Designing a minibinder against a DUF3301 domain-containing protein

A tryptophan near the end of a long, greasy helical stretch is the most distinctive residue of this site on a DUF3301 domain-containing protein from Pseudomonadota. The site takes in much of that N-terminal stretch and a neighbouring patch of strands and loops.

Target sequence: MDSSVVVLILVVVAATWWYNGRHASELAKQWGGHACTKANVQFLDQTVSLLSLRLRRDDDGRMRVYRQYRFEYSYAGADRHSAQLSMLGGRLLWISEIDSPSPRST

Starting binder, 72 residues: SPEEEEEFYELLLRLVAAVLRGIATDDPEEAISSIESLTEEAKERFGDSPEGREYLAIFTALAKLIEFFFLQ

Here is the predicted structure of the unmutated complex.
């Protein structure tokens, strides 16, 4: 097999992997941002980073890419708090509970 | 067999083009459709010889890997 063909195969696989990872990162930002808005805290979207990457089976038995992300949020702008979420393929599995500054009694 | 090797390279280039077009247009469903069509074409062109079966196996494995990433 010609070395140019091997390089081409590697490039296309890498491009497809990059595309999938970009989409997953965008979903993580959307879910993290929504959770922060719901809790009335400031989402620090530039802090979203991948913590874990695995292969797992979904409820139908199909192999999917499992991803766990870390993100940060702030109550007052100068403080920073860490949270996590995980997804399987394109589906949210769980996300950290974020305590709202005011909602407990009302 | 130089003929089978050239057919494999042609199909591989078309697979790459379909993937890159799907990425560029943000249209993974169209890309998957093109990849499946190319895989069926590979089944029709290869498989009569041990060398052809090897090309088909490589192409099919690559197509499945690409689809796995697109179907997430």
């Amino acid at each position: 097999m010609d070395s140019s063909v091997v390089v081409l195969i590697l490039v296309v696989v890498a491009a497809t992997w990059w595309y999938n990872g970009r989409h997953a990162s965008e979903l993580a930002k959307q879910w993290g941002g929504h959770a922060c808005t719901k809790a009335n805290v400031q989402f620090l979207d530039q802090t979203v980073s991948l913590l874990s990457l695995r292969l797992r089976r979904d409820d139908d038995g199909r192999m999917r890419v499992y991803r766990q992300y870390r993100f940060e949020y702030s109550y007052a702008g100068a403080d920073r708090h860490s949270a996590q979420l995980s997804m399987l393929g394109g589906r949210l599995l769980w996300i950290s509970e974020i305590d709202s500054p005011s909602p407990r009694s009302t | 067999s130089p003929e089978e090797e050239e057919e494999f390279y042609e199909l591989l280039l078309r697979l790459v083009a379909a993937v890159l077009r799907g990425i560029a247009t943000d249209d993974p469903e169209e890309a998957i459709s093109s990849i499946e069509s190319l895989t069926e074409e590979a089944k029709e062109r290869f498989g009569d010889s041990p060398e052809g079966r090897e090309y088909l196996a490589i192409f099919t494995a690559l197509a499945k890997l690409i689809e796995f990433f697109f179907l997430q």

The binder lays helices 1 and 3 along the target helix, where the tryptophan is W17, and its C-terminal end reaches the strands. All structures and changes in binding described here come from computation, not experiment. Each step edits the best binder so far, called the template. Edits come in pairs, so neither can be judged alone.

Step 1. The edits are L12Q/D26S. Binder L12 packs against target I9, and binder D26 hydrogen-bonds to target Y19. Predicted affinity falls sharply, and the template stays. No reliable complex emerges. Glutamine may suit the greasy helix poorly, and serine may be too short to reach the tyrosine.

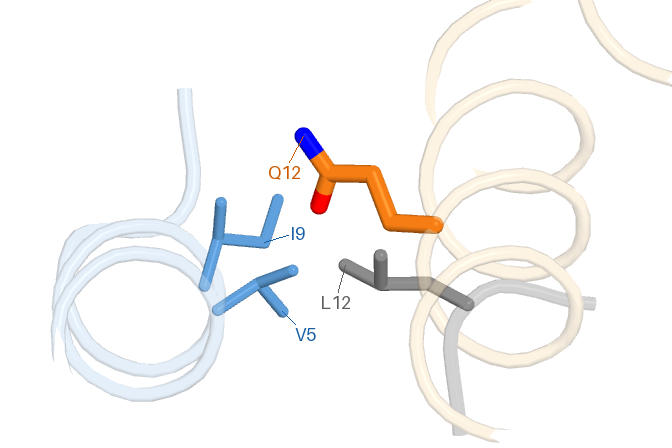
Binder L12Q with target V5 and I9, with the old side chain in gray, the new one in orange and target residues in blue. The close-ups each come from a single predicted structure, whose polar contacts are dashed; a bond that most other predictions lack is treated as absent in the text.

Step 2. V16Q/L65N changes a valine resting on target L8 and V12 and a leucine resting on target V13. The variant ranks far lower and is dropped. Its position on the target is uncertain. Amides are costly to bury without hydrogen-bond partners, and these aliphatic target side chains offer none.

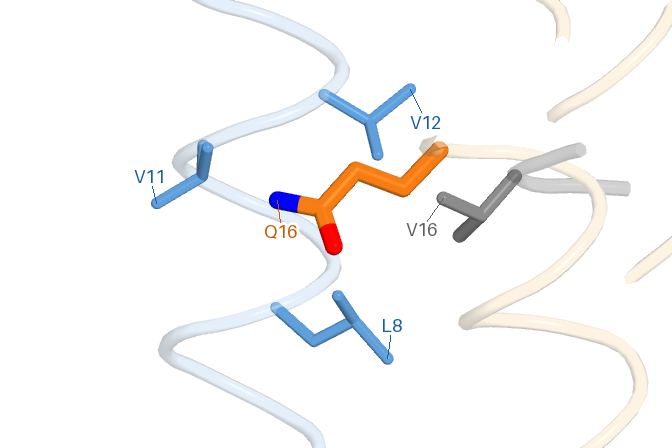
Binder V16Q beside target L8, V11 and V12.

Step 3. L71E/Q72E alters the binder's end. The backbone of L71 hydrogen-bonds to target R64. Binder Q72 packs against target N20, R64, V65 and G89, and hydrogen-bonds to the backbone at V65 and G90. Predicted affinity decreases, so the template stands. Binder E71 only grazes target R64, while E72 loses target G89 and G90. Binder F69 gains packing on target N20, but the lost hydrogen bonds probably matter more. Placing acids near an arginine does not guarantee a salt bridge.

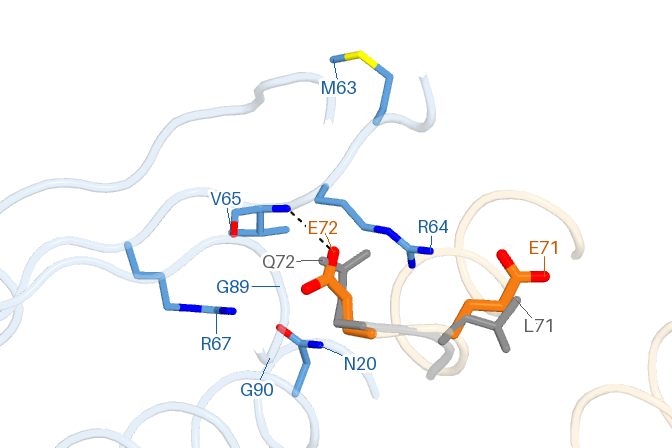
Binder L71E/Q72E with target N20, R64, V65, G89 and G90.

Step 4. In L65I/F69K, the leucine touches target V13, while the phenylalanine lies on target T16 and W17 and makes a backbone hydrogen bond to N20. The pair is predicted to weaken binding greatly and is discarded. The model cannot place it with confidence. Trading a flat ring for a charge beside the tryptophan is a plausible cause, though isoleucine's different branching may contribute.

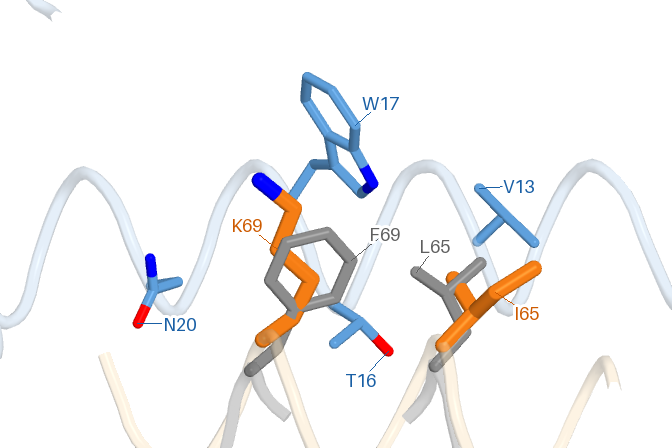
Binder L65I/F69K with target V13, T16, W17 and N20.

Step 5. V16I/L62M edits the valine on target L8 and V12 and the leucine on target I9. This design ranks lower, leaving the template unchanged. Both new side chains keep the same partners, so the contacts do not explain the drop.

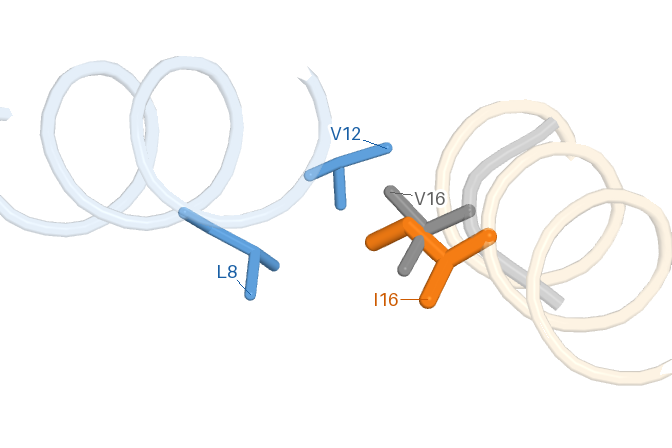
Binder V16I beside target L8 and V12.

Step 6. V19Y/F69M replaces a valine touching target V12 and the ring on target T16 and W17. Predicted affinity falls steeply, and neither edit is kept. No dependable binding arrangement is found. Tyrosine may be too bulky between the helices, and flexible methionine may cover the tryptophan less well than a ring does.

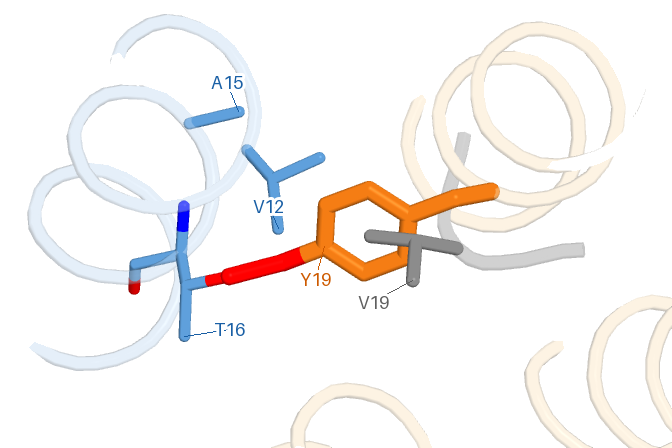
Binder V19Y with target V12, A15 and T16.

Step 7. V16S/K64D pairs the valine on target L8 and V12 with a lysine that has no lasting target contact. Predicted affinity rises, and this becomes the template. Binder S16 touches only target L8, D64 makes no steady contact, and binder L12 loses target I9. These contacts offer no clear reason for the gain. A smaller residue at 16 may let the helices settle together, or the charge reversal at 64 may act indirectly.

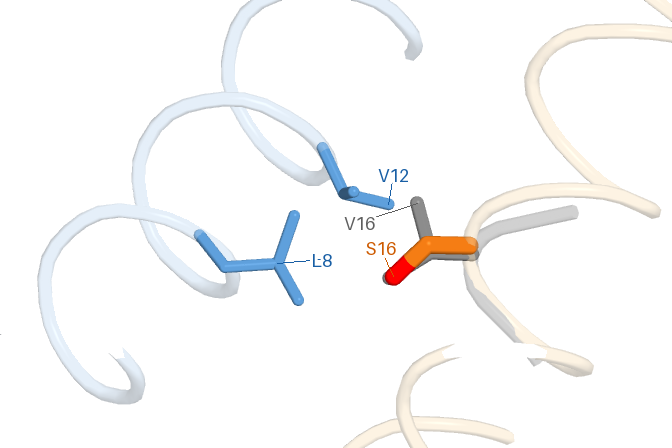
Binder V16S beside target L8 and V12.

Step 8. Next comes I23T/Q72E. Binder I23 packs against target A15 and Y19, while Q72 lies against target N20, R64 and V65 and hydrogen-bonds to the backbone at V65 and G90. The result ranks far lower and is set aside. Its docking is unreliable. Threonine offers less nonpolar surface, and Q72E also featured in the predicted decline of step 3, so either could be responsible.

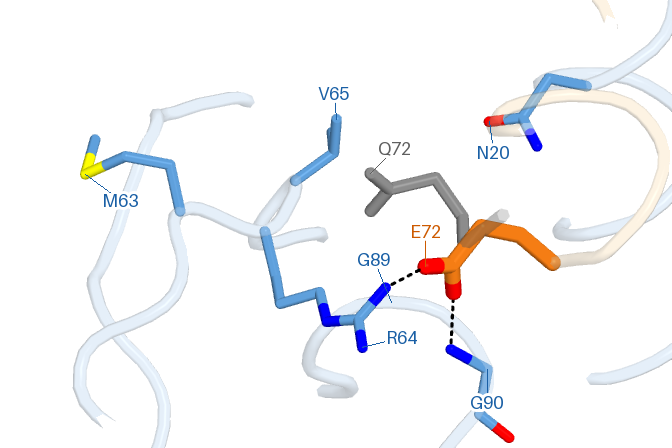
Binder Q72E with target N20, R64, V65 and G90.

Step 9. D26E/I66T changes the aspartate bonded to target Y19 and an isoleucine that just brushes target V12 and T16. Predicted affinity decreases greatly, and the template is retained. Binder E26 forms a salt bridge with target R22 in place of the tyrosine bond, and T66 packs against target T16. Meanwhile, binder F70 loses target T16, and binder Q72 loses its packing on target V65. An exposed salt bridge apparently cannot repay those losses.

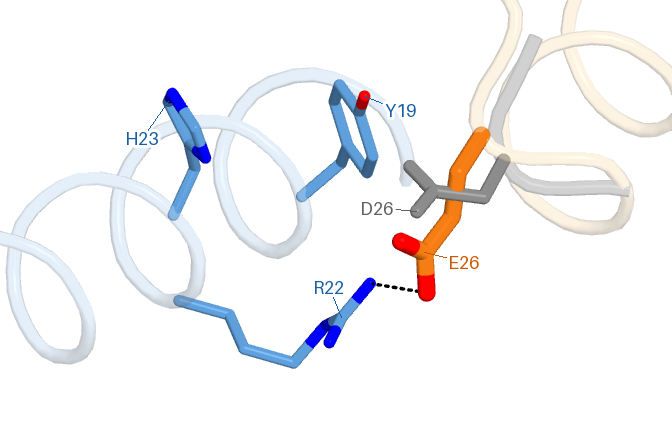
Binder D26E with target Y19, R22 and H23.

Step 10. I23A/I58M edits the isoleucine on target A15 and Y19 and another on target M1. The edits are predicted to weaken binding severely and are not carried forward. The complex is too uncertain to read. Alanine, like threonine in step 8, may leave too little side chain to cover the tyrosine.

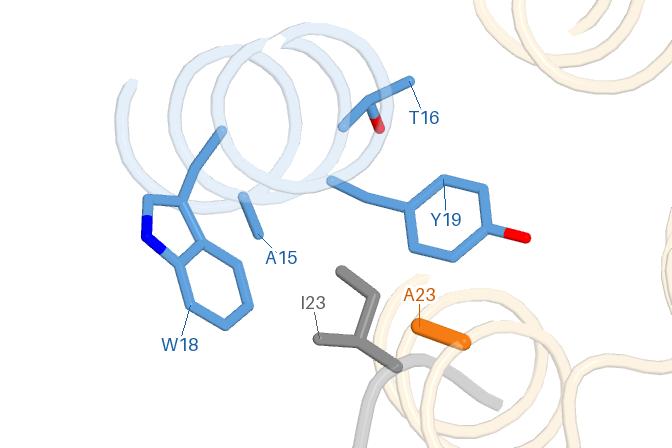
Binder I23A with target A15, T16, W18 and Y19.

Step 11. In V19S/L71Q, the valine packs against target V12 and the leucine's backbone bonds to target R64. The design ranks higher and takes over as the template. Binder S19 only skims target V12 and T16, and Q71 keeps the backbone bond. Along helix 1, binder Y9 gains target M1, L12 gains target V5, and L15 gains target I9. Less bulk at 19 may let that helix seat better, though glutamine could also help at a position that seems to bind through its backbone.

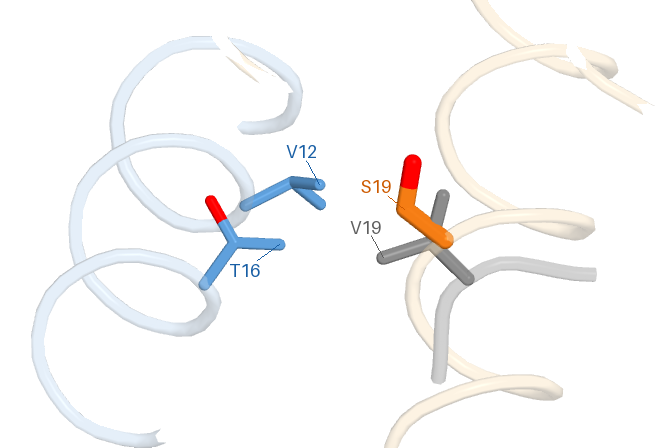
Binder V19S beside target V12 and T16.

Step 12. L12Q/F68Y changes the leucine now on target V5 and the phenylalanine nestled among target L55, M63, R64 and V65. Predicted affinity drops a long way, so the template holds. No trustworthy pose results. The added hydroxyl may fit badly in this largely nonpolar patch, but L12Q also appeared in step 1 and could account for the loss alone.

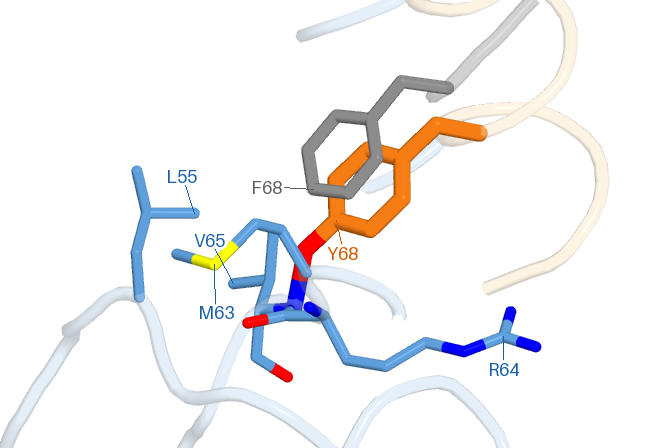
Binder F68Y with target L55, M63, R64 and V65.

Step 13. L15I/S19M edits the leucine on target I9 and the serine lightly touching target V12 and T16. The variant ranks much lower and is dropped. Its placement is unresolved. Methionine, like tyrosine in step 6, may crowd position 19, although the change of shape at 15 cannot be excluded.

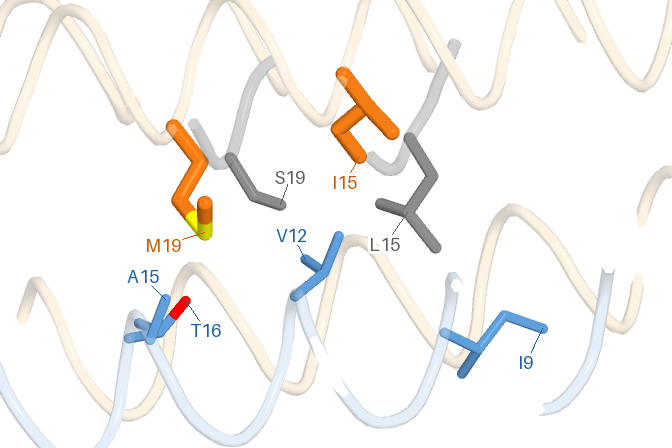
Binder L15I/S19M with target I9, V12, A15 and T16.

Step 14. The edits are Y9K/I32V. Binder Y9 packs against target M1, D2 and V5 and hydrogen-bonds to the backbone of D2, while binder I32, in helix 2, has no regular target contact. The pair is predicted to strengthen binding and becomes the template. Binder K9 touches only target D2, and V32 remains off the interface. Lysine's charge may complement the aspartate, though no salt bridge is seen, and valine might adjust the binder's own packing.

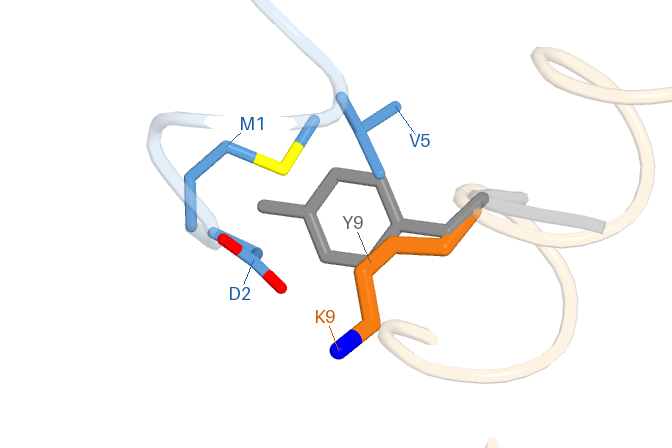
Binder Y9K with target M1, D2 and V5.

Step 15. L65I/F69Y revisits the leucine on target V13 and the ring on target T16 and W17. Predicted affinity falls heavily, and the template stays. Binder Y69 keeps the old packing and the backbone bond to target N20, but I65 hardly reaches target V13. That points tentatively to isoleucine's shape, without clearing the tyrosine hydroxyl.

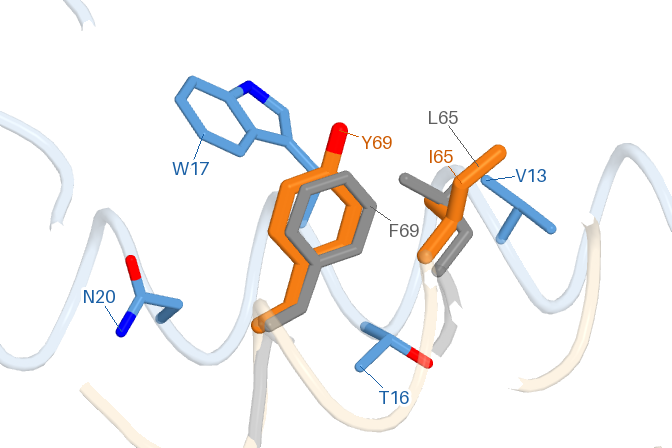
Binder L65I/F69Y with target V13, T16, W17 and N20.

Step 16. S16A/F69L changes the serine on target L8 and the same phenylalanine on target T16 and W17. This variant ranks lower and is not adopted. Binder A16 still touches target L8, and L69 keeps its packing but loses the backbone bond to target N20. Target I9 exchanges binder L15 for L12, and binder I66 loses target T16. The phenylalanine may help hold helix 3 in place.

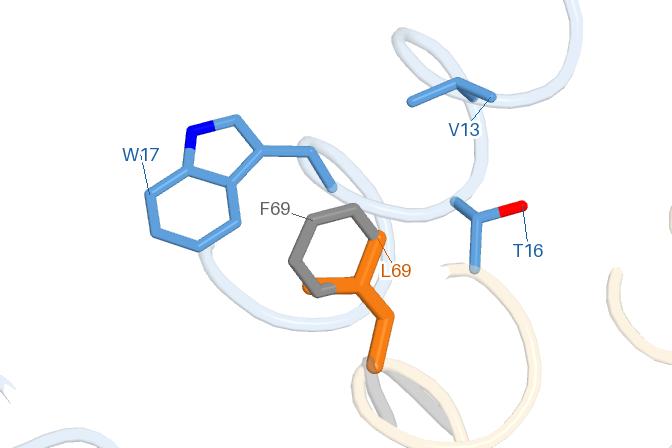
Binder F69L with target V13, T16 and W17.

Step 17. In E5D/Q71R, the glutamate hydrogen-bonds to the backbone of target M1, and the glutamine's backbone bonds to target R64. Predicted affinity is essentially unchanged, and the template is kept. The shorter binder D5 loses its contact, while R71 preserves the backbone bond. Unless the effects cancel, neither side chain seems critical.

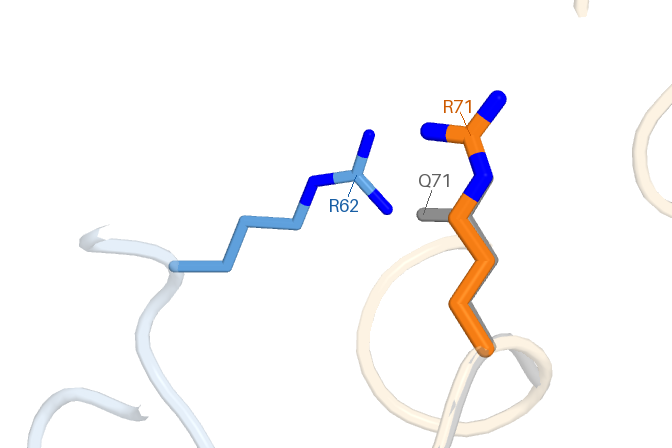
Binder Q71R beside target R62.

Step 18. L20E/F68R replaces a leucine on target V12 and the ring among target L55, M63, R64 and V65. Predicted affinity decreases drastically, and the edits are discarded. No credible complex forms in the model. Both edits put charges against nonpolar surface, and the new arginine may also be repelled by target R64.

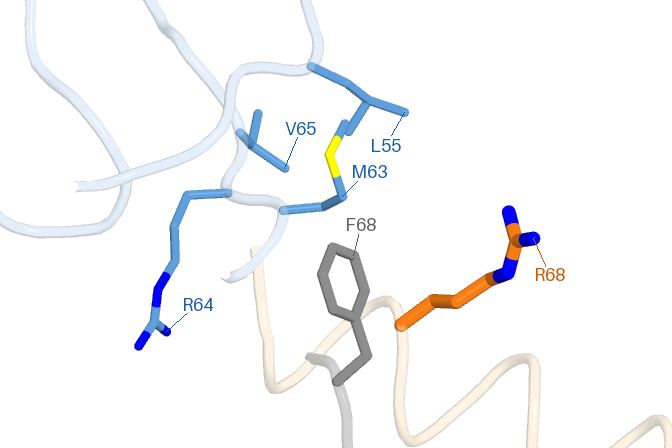
Binder F68R with target L55, M63, R64 and V65.

The best design is the template from step 14, carrying Y9K/V16S/V19S/I32V/K64D/L71Q. It ranks far higher than the start, and its interface is predicted with confidence.

Final binder: SPEEEEEFKELLLRLSAASLRGIATDDPEEAVSSIESLTEEAKERFGDSPEGREYLAIFTALADLIEFFFQQ

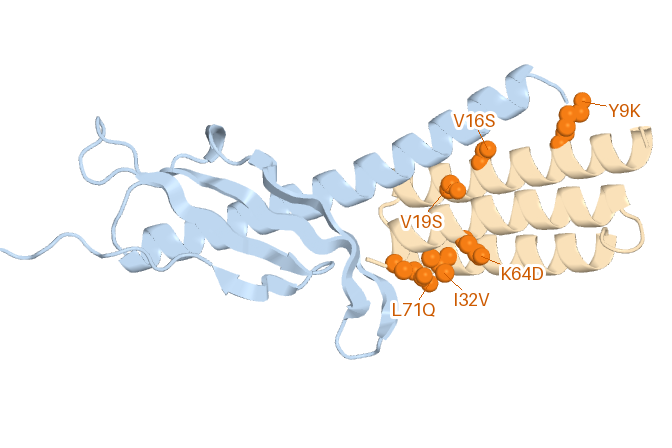
The final complex, with the target in pale blue, the binder in pale orange and side chains that differ from the start as orange spheres.

For this target, the predictions favor a nonpolar cradle around the N-terminal helix. Binder L12, L15, L20, I23, L62, L65 and I66 supply aliphatic cover from target V5 to Y19. Binder F69 lies on target T16 and W17, F70 on target T16 and Y19, and F68 on the strand patch around target L55 and V65. Every variant that replaces F68 or F69 ranks lower, although each also carries a second edit.

Within the cradle, the predictions favor small side chains at binder positions 16 and 19, with serine at both in the best design. At the edges, they favor keeping binder D26 for target Y19 and binder Q72 for the backbone of target V65. Lysine is accommodated at binder position 9, beside target D2, and position 71 takes glutamine or arginine while bonding through its backbone.

The changes to avoid, on these paired predictions, are charges or amides against the greasy surfaces, bulk at binder position 19, a smaller residue at 23, isoleucine at 65 and glutamate at 72.